# A helical minibinder against RecX

The target is the regulatory protein RecX from Erythrobacteraceae, or possibly one domain of it. The binding site is mostly helical and rich in arginine and lysine, with a small nonpolar patch.

Target sequence: MRKIRERGVAEGEELDPAAVVERLIELKYVDDEAYAMSKAGGLLRKGYGARRVEQALRADGIDEGLRGDLTPSEVETRRAVILLARKRRFGPFGDALPDGLEGHKKREKQIAAIVRAGHGFDAARTVVEANSEEELDEWLIDAQEAER

The starting binder has 76 residues and meets the site with two helices: MSREELEAELERLEAREQKLIKKLIALVHRQQRIRADPDNPDAEEQMLELEAQIDEVGEKLEAVETREEQVREALQ

In silico complex, binder last:
Amino acid sequence: MRKIRERGVAEGEELDPAAVVERLIELKYVDDEAYAMSKAGGLLRKGYGARRVEQALRADGIDEGLRGDLTPSEVETRRAVILLARKRRFGPFGDALPDGLEGHKKREKQIAAIVRAGHGFDAARTVVEANSEEELDEWLIDAQEAER
Amino acid sequence: MSREELEAELERLEAREQKLIKKLIALVHRQQRIRADPDNPDAEEQMLELEAQIDEVGEKLEAVETREEQVREALQ
Repeated sequence: MRKIRERGVAEGEELDPAAVVERLIELKYVDDEAYAMSKAGGLLRKGYGARRVEQALRADGIDEGLRGDLTPSEVETRRAVILLARKRRFGPFGDALPDGLEGHKKREKQIAAIVRAGHGFDAARTVVEANSEEELDEWLIDAQEAER
Repeated sequence: MSREELEAELERLEAREQKLIKKLIALVHRQQRIRADPDNPDAEEQMLELEAQIDEVGEKLEAVETREEQVREALQ
């Protein structure tokens, strides 16, 4: 590539390659951060949980450090799982489930659906087994107060 | 497929769904136990492996649910 090398020599004296590389890295990181924040927020507003957020960001090539910084808070997580349950009519947002084996199976299916959306088992069980919407509102408030 | 064949297929799908749900819940319980053990040096690797297994079971559940919906629609 002698022609390219000759043109590169004309360019090279005015450029510090290490400084240019550092600047390009900084610009890419800032772009990635804005993108990742927007995507994480969008997924949470759709009712997805932390596992799905992590998977989506990893699939888009967002580095581990930035993904760690964007881990949903407890408040964000509880808000998202309650939203999902409301949309899918799980737990107190749906019809009362029968007692006994049939109800147990139906609750397990709801828990499974919530876990598949990226939420943890404890959060899924809390939502599905709640006796009222007010109970879940209080659960969310507990997390908000703990963050203060 | 005849009505009888569709009903038999639905029963097989529901049995498979029940097994997959129980497996999913067991995997999530294992994940919770690993998080609760502060002295486990392999926790991060085990968590990643469990996440992969949970995703695989979730994909199988989605396929079963899709097929169940198709069969139920054919039975109406």

All structures and binding changes here are computational predictions, not measurements.

## Arg12Gln and Glu51Ser

One would expect this variant to bind more tightly than the starting design. Binder position 12, in the first helix, makes no lasting target contact before or after. In the second helix, Glu51 rests against the target's Arg51, whereas the smaller serine only grazes Arg51 and Gln55. The binder's Val28 also gains contact with the target's Gly120. These contacts do not clearly explain the gain, and both mutations are carried forward.

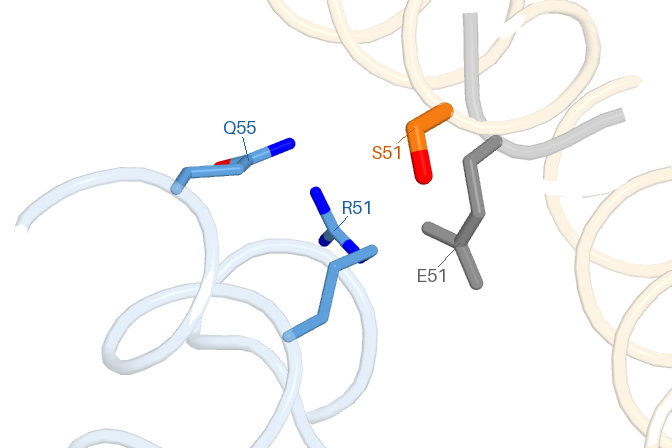
Glu51Ser beside the target's Arg51 and Gln55, with the old side chain gray, the new one orange and target residues blue. Only one of the repeated predictions is pictured each time, with dashes for its possible hydrogen bonds; the text goes by what most predictions agree on, which may be fewer bonds.

## Lys22Arg, Leu48Ile and Asp55Phe

Together these mutations are expected to weaken the complex greatly, and the variant cannot be placed reliably. In the best design so far, Lys22 pairs with the target's Glu108, Leu48 lies against its Arg58, and Asp55 forms a salt bridge with its Arg51 and a hydrogen bond with its Gln55. Phenylalanine can supply neither of Asp55's bonds, making it a plausible but unproven cause.

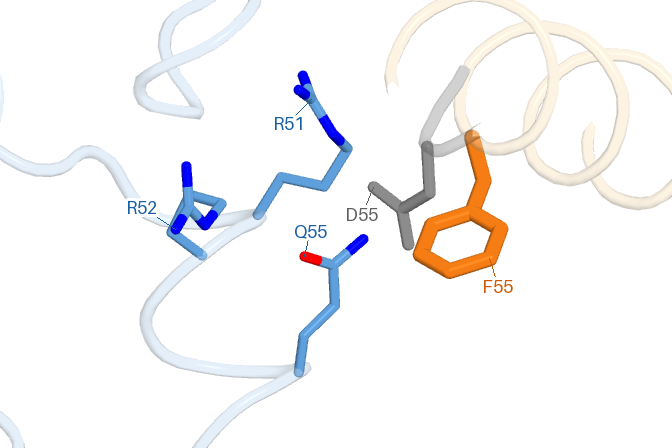
Asp55Phe near the target's Arg51, Arg52 and Gln55.

## Ile21His

According to the prediction, Ile21His makes the binder much worse at holding the target. Ile21, in the first helix, nestles against the target's Glu108, Lys109 and Ala112. Histidine loses the Glu108 contact, and the salt bridges from the binder's Glu17 and Asp55 to the target's Lys109 and Arg51 disappear. A flat, polar ring probably fits poorly among alanine and the hydrocarbon stems of charged side chains.

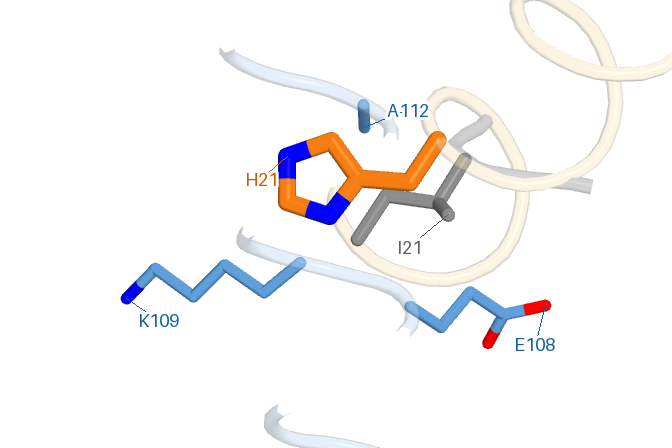
Ile21His with the target's Glu108, Lys109 and Ala112.

## Gln18Phe

For the Gln18Phe variant, the modelled interface binds about as well as before. Glutamine and phenylalanine both lean on the target's Lys105, so the ring apparently adds little. The mutation is not kept.

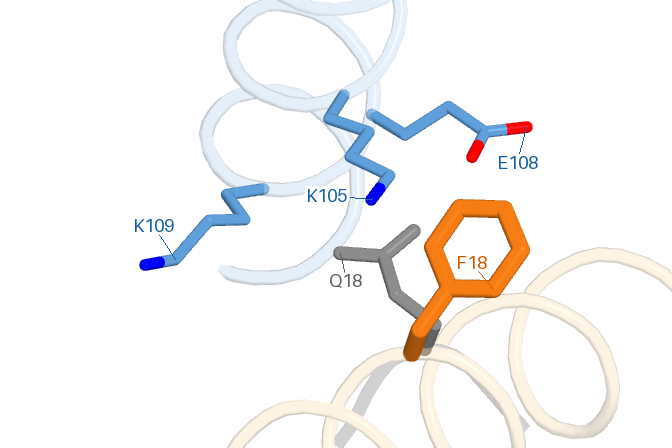
Gln18Phe near the target's Lys105, Glu108 and Lys109.

## His29Arg

Against the target, the His29Arg form is predicted to perform better than the best design so far. His29, in the first helix, only brushes the target's Phe121, while arginine lies against it. The longer side chain probably covers the aromatic ring well enough to outweigh a lost hydrogen bond between the binder's Gln32 and the Phe121 backbone. Arg29 is carried forward.

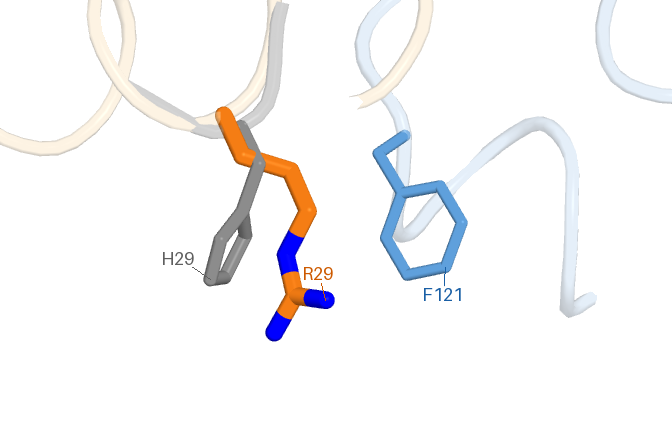
His29Arg beside the target's Phe121.

## Glu17Arg and Gln32Ser

This pair yields a binder predicted to grip far less firmly, with no dependable bound arrangement. Glu17 forms a salt bridge with the target's Lys109, and Gln32 hydrogen-bonds to its Asp122. Arginine would set like charges together, and serine may be too short to reach the aspartate. Either could be responsible.

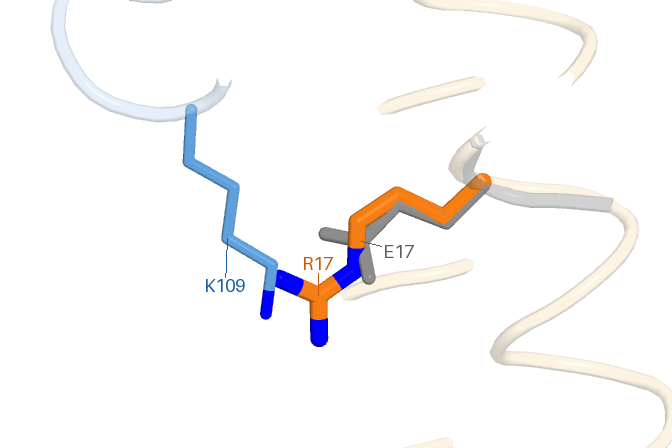
Glu17Arg near the target's Lys109, with the variant overlaid on the earlier design's pose.

## Arg29Leu, Gly58Trp and Leu61Thr

One would expect this variant to bind far more weakly, and its position on the target is uncertain. It gives up Arg29's contact with the target's Phe121 and alters Gly58 and Leu61, which respectively skim and rest on the target's Arg116. Tryptophan may need room that glycine's position cannot offer, though the effects cannot be separated.

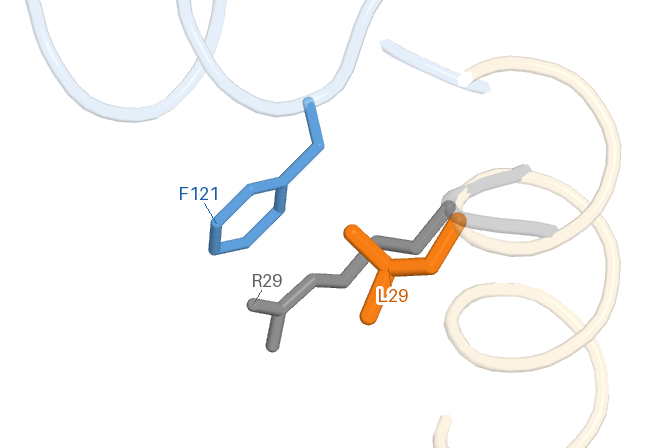
Arg29Leu near the target's Phe121, with the variant superimposed on the earlier design's pose.

## Ile21His with Arg29 in place

Ile21His is again expected to weaken the complex greatly. Histidine still touches the target's Lys109 and Ala112 but not Glu108, and the binder's Glu17 lets go of Lys109. New contacts from the binder's Lys22 and Ile25 apparently fail to compensate.

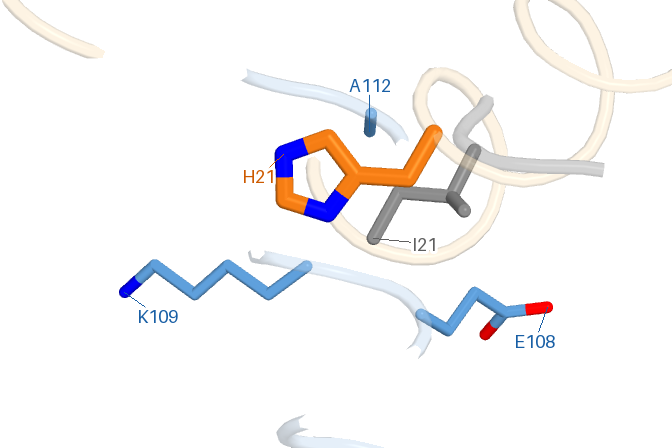
Ile21His among the target's Glu108, Lys109 and Ala112.

## Glu17Asn, Leu24Gln and Ile54Met

According to the prediction, these mutations make the binder much worse at holding the target, leaving no trustworthy model of the complex. Asparagine removes the charge that pairs with the target's Lys109. Glutamine brings a polar amide to where Leu24 meets the target's Ala112, Val115 and Arg116, and methionine replaces an isoleucine lying against its Arg51. The first two changes look costly on chemical grounds, but neither is tested alone.

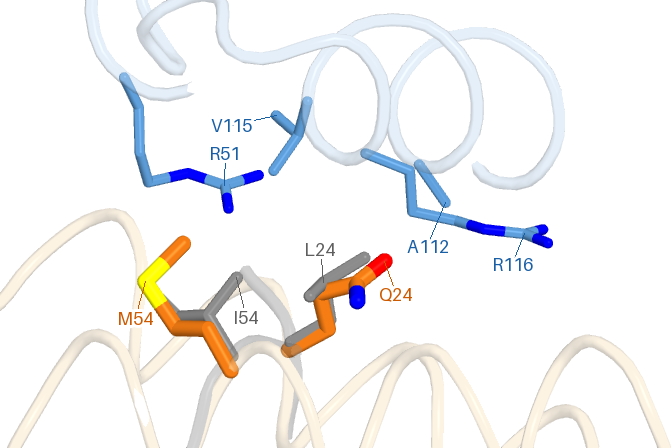
Leu24Gln and Ile54Met near the target's Arg51, Ala112, Val115 and Arg116, overlaid on the earlier design's pose.

## Leu24Trp and Leu48Pro

For this variant, the interface is computed to bind far worse, and no convincing placement emerges. Tryptophan may overfill Leu24's space against the target's Ala112, Val115 and Arg116. Proline, replacing the leucine beside the target's Arg58, lacks a backbone amide hydrogen and could distort the second helix.

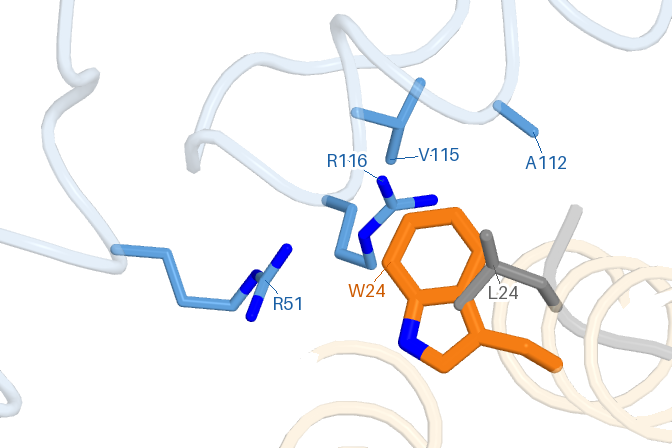
Leu24Trp with the target's Arg51, Ala112, Val115 and Arg116.

## Leu24Ile, Val28Gln and Leu48Gln

This form is predicted to perform better than the best design so far. Ile24 keeps leucine's contacts with the target's Ala112, Val115 and Arg116. Gln28 retains valine's contacts with Val115 and Gly120, and also reaches Phe121 and hydrogen-bonds to its backbone. Gln48 stays against the target's Arg58 and adds a hydrogen bond to it. Elsewhere, the binder's Gln32 regains its bond to the Phe121 backbone.

Glutamine may suit these sites because its stem preserves packing while its amide finds a polar partner. No single mutation can be credited, and all three are carried forward.

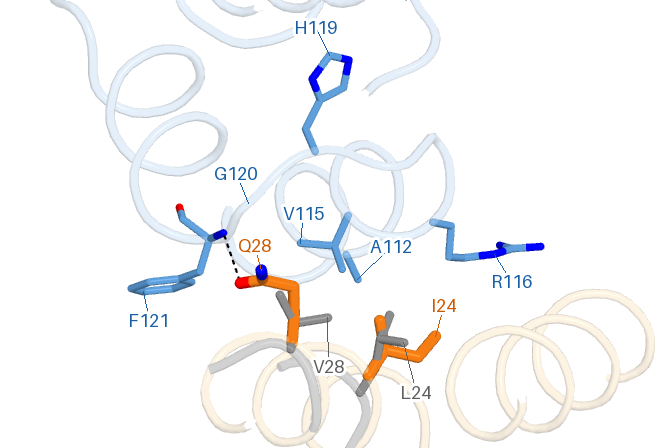
Val28Gln and Leu24Ile against the target's Ala112, Val115, Arg116, His119, Gly120 and Phe121.

## Leu61Val

Leu61Val yields a binder predicted to grip about as firmly as the best design so far. Valine preserves the contact with the target's Arg116, suggesting that a smaller nonpolar side chain suffices here. Leucine stays.

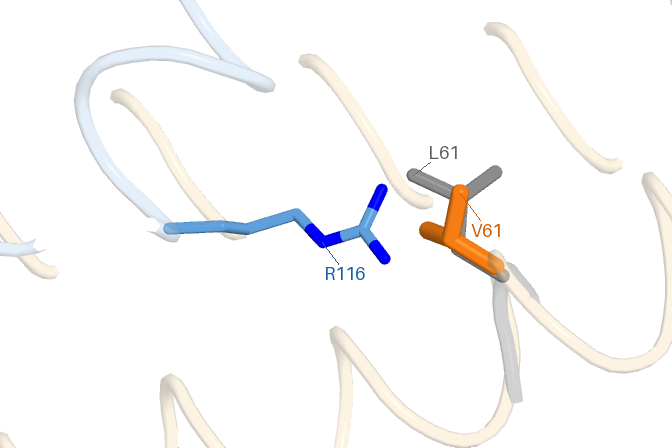
Leu61Val beside the target's Arg116.

## Gln18Phe with Ile24, Gln28 and Gln48 in place

One would expect this variant to bind about as tightly as the best design so far. The ring again simply takes over glutamine's contact with the target's Lys105, and Gln18 is retained.

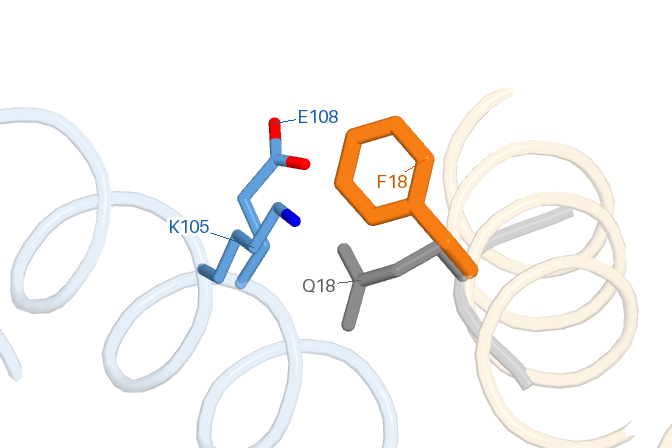
Gln18Phe near the target's Lys105 and Glu108.

## Gln18Phe, Ile21His and Glu44Gln

This combination is expected to weaken the complex severely, and its binding geometry is unresolved. Ile21His is the leading suspect, since alone it is predicted to be damaging while Gln18Phe is neutral. The binder's Glu44 has mixed surroundings, forming salt bridges with the target's Arg58 and Arg67 but lying near its Glu54 and Glu64. Glutamine would remove both attraction and repulsion, with an unknown net effect.

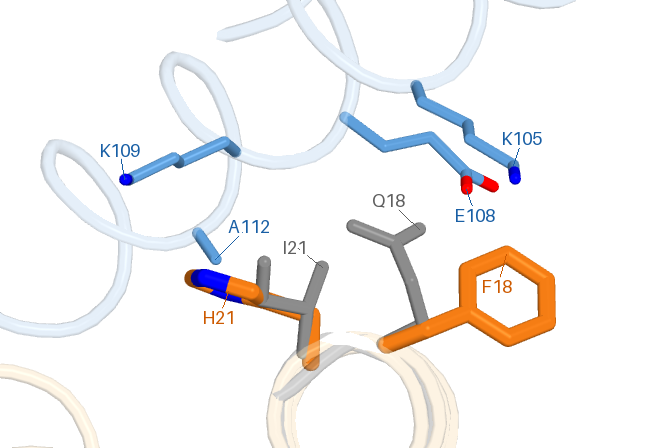
Ile21His and Gln18Phe near the target's Lys105, Glu108, Lys109 and Ala112, superimposed on the earlier design's pose.

## Leu61Arg

According to the prediction, Leu61Arg makes the binder far worse at holding the target, with no reliable docking arrangement. Leucine rests against the target's Arg116, so arginine here would probably meet repulsion that leucine and valine avoid.

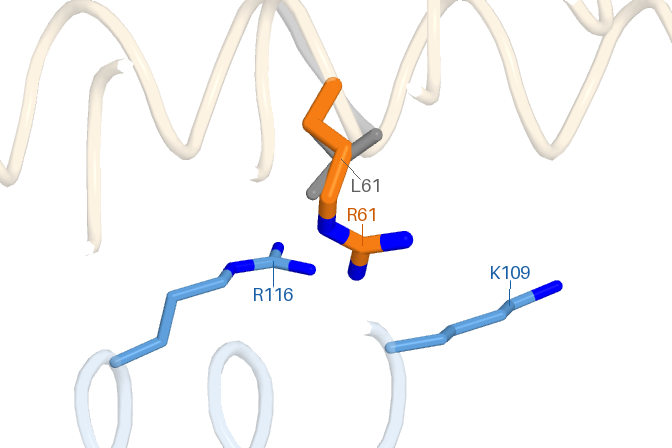
Leu61Arg near the target's Lys109 and Arg116, overlaid on the earlier design's pose.

## Glu73Ala

For the Glu73Ala variant, the modelled interface binds essentially no differently. Neither side chain, near the end of the second helix, makes steady contact with the target. Glu73 stays.

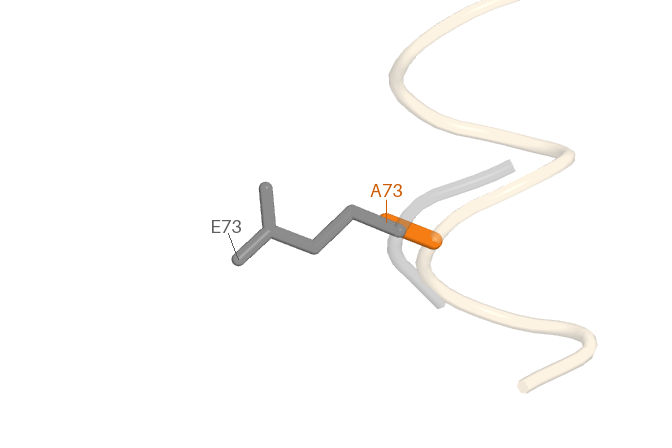
Glu73Ala, with no target residue close enough to be drawn.

## Glu62Asp

The Glu62Asp form is predicted to perform better than the best design so far. Glu62, in the second helix, hardly reaches the target's Arg116, whereas aspartate forms a salt bridge with it. The charge is unchanged, so the shorter side chain probably positions its carboxylate better. Asp62 is kept.

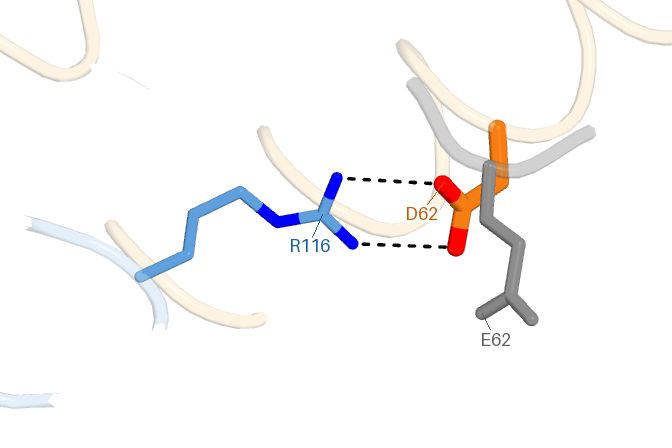
Glu62Asp beside the target's Arg116.

## The resulting design

The best design overall carries Arg12Gln, Leu24Ile, Val28Gln, His29Arg, Leu48Gln, Glu51Ser and Glu62Asp. Its interface is modelled with confidence, and it is predicted to bind far better than the starting design.

Final sequence: MSREELEAELEQLEAREQKLIKKIIALQRRQQRIRADPDNPDAEEQMQELSAQIDEVGEKLDAVETREEQVREALQ

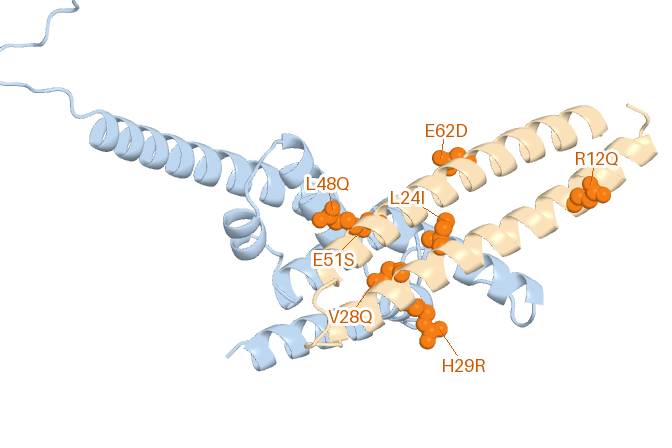
The whole final complex, with the target pale blue, the binder pale orange and side chains that differ from the start as orange spheres.

## What this target wants from a binder

The predictions favor branched nonpolar side chains along the first helix, with isoleucines at binder positions 21, 24 and 25 covering the target's surface around Ala112. Toward the target's Phe121 loop, they favor longer polar residues: Gln28 bonds to the backbone, Arg29 lies against Phe121, and Gln32 reaches Asp122.

Complementary charges surround this core. The binder's Glu17 and Glu65 pair with the target's Lys109, Asp55 with Arg51 and Arg52, Asp62 with Arg116, and Lys22 with Glu108. Binder position 48 accommodates glutamine beside the target's Arg58, and position 61 accepts leucine or valine, while the changes tried at 18 and 73 matter little.

The clearest things to avoid are histidine at 21 and arginine at 61. With less certainty, because they appear only in combinations, the predictions also disfavor losing the acids at 17 and 55, glutamine or tryptophan at 24, tryptophan at 58 and proline within the second helix.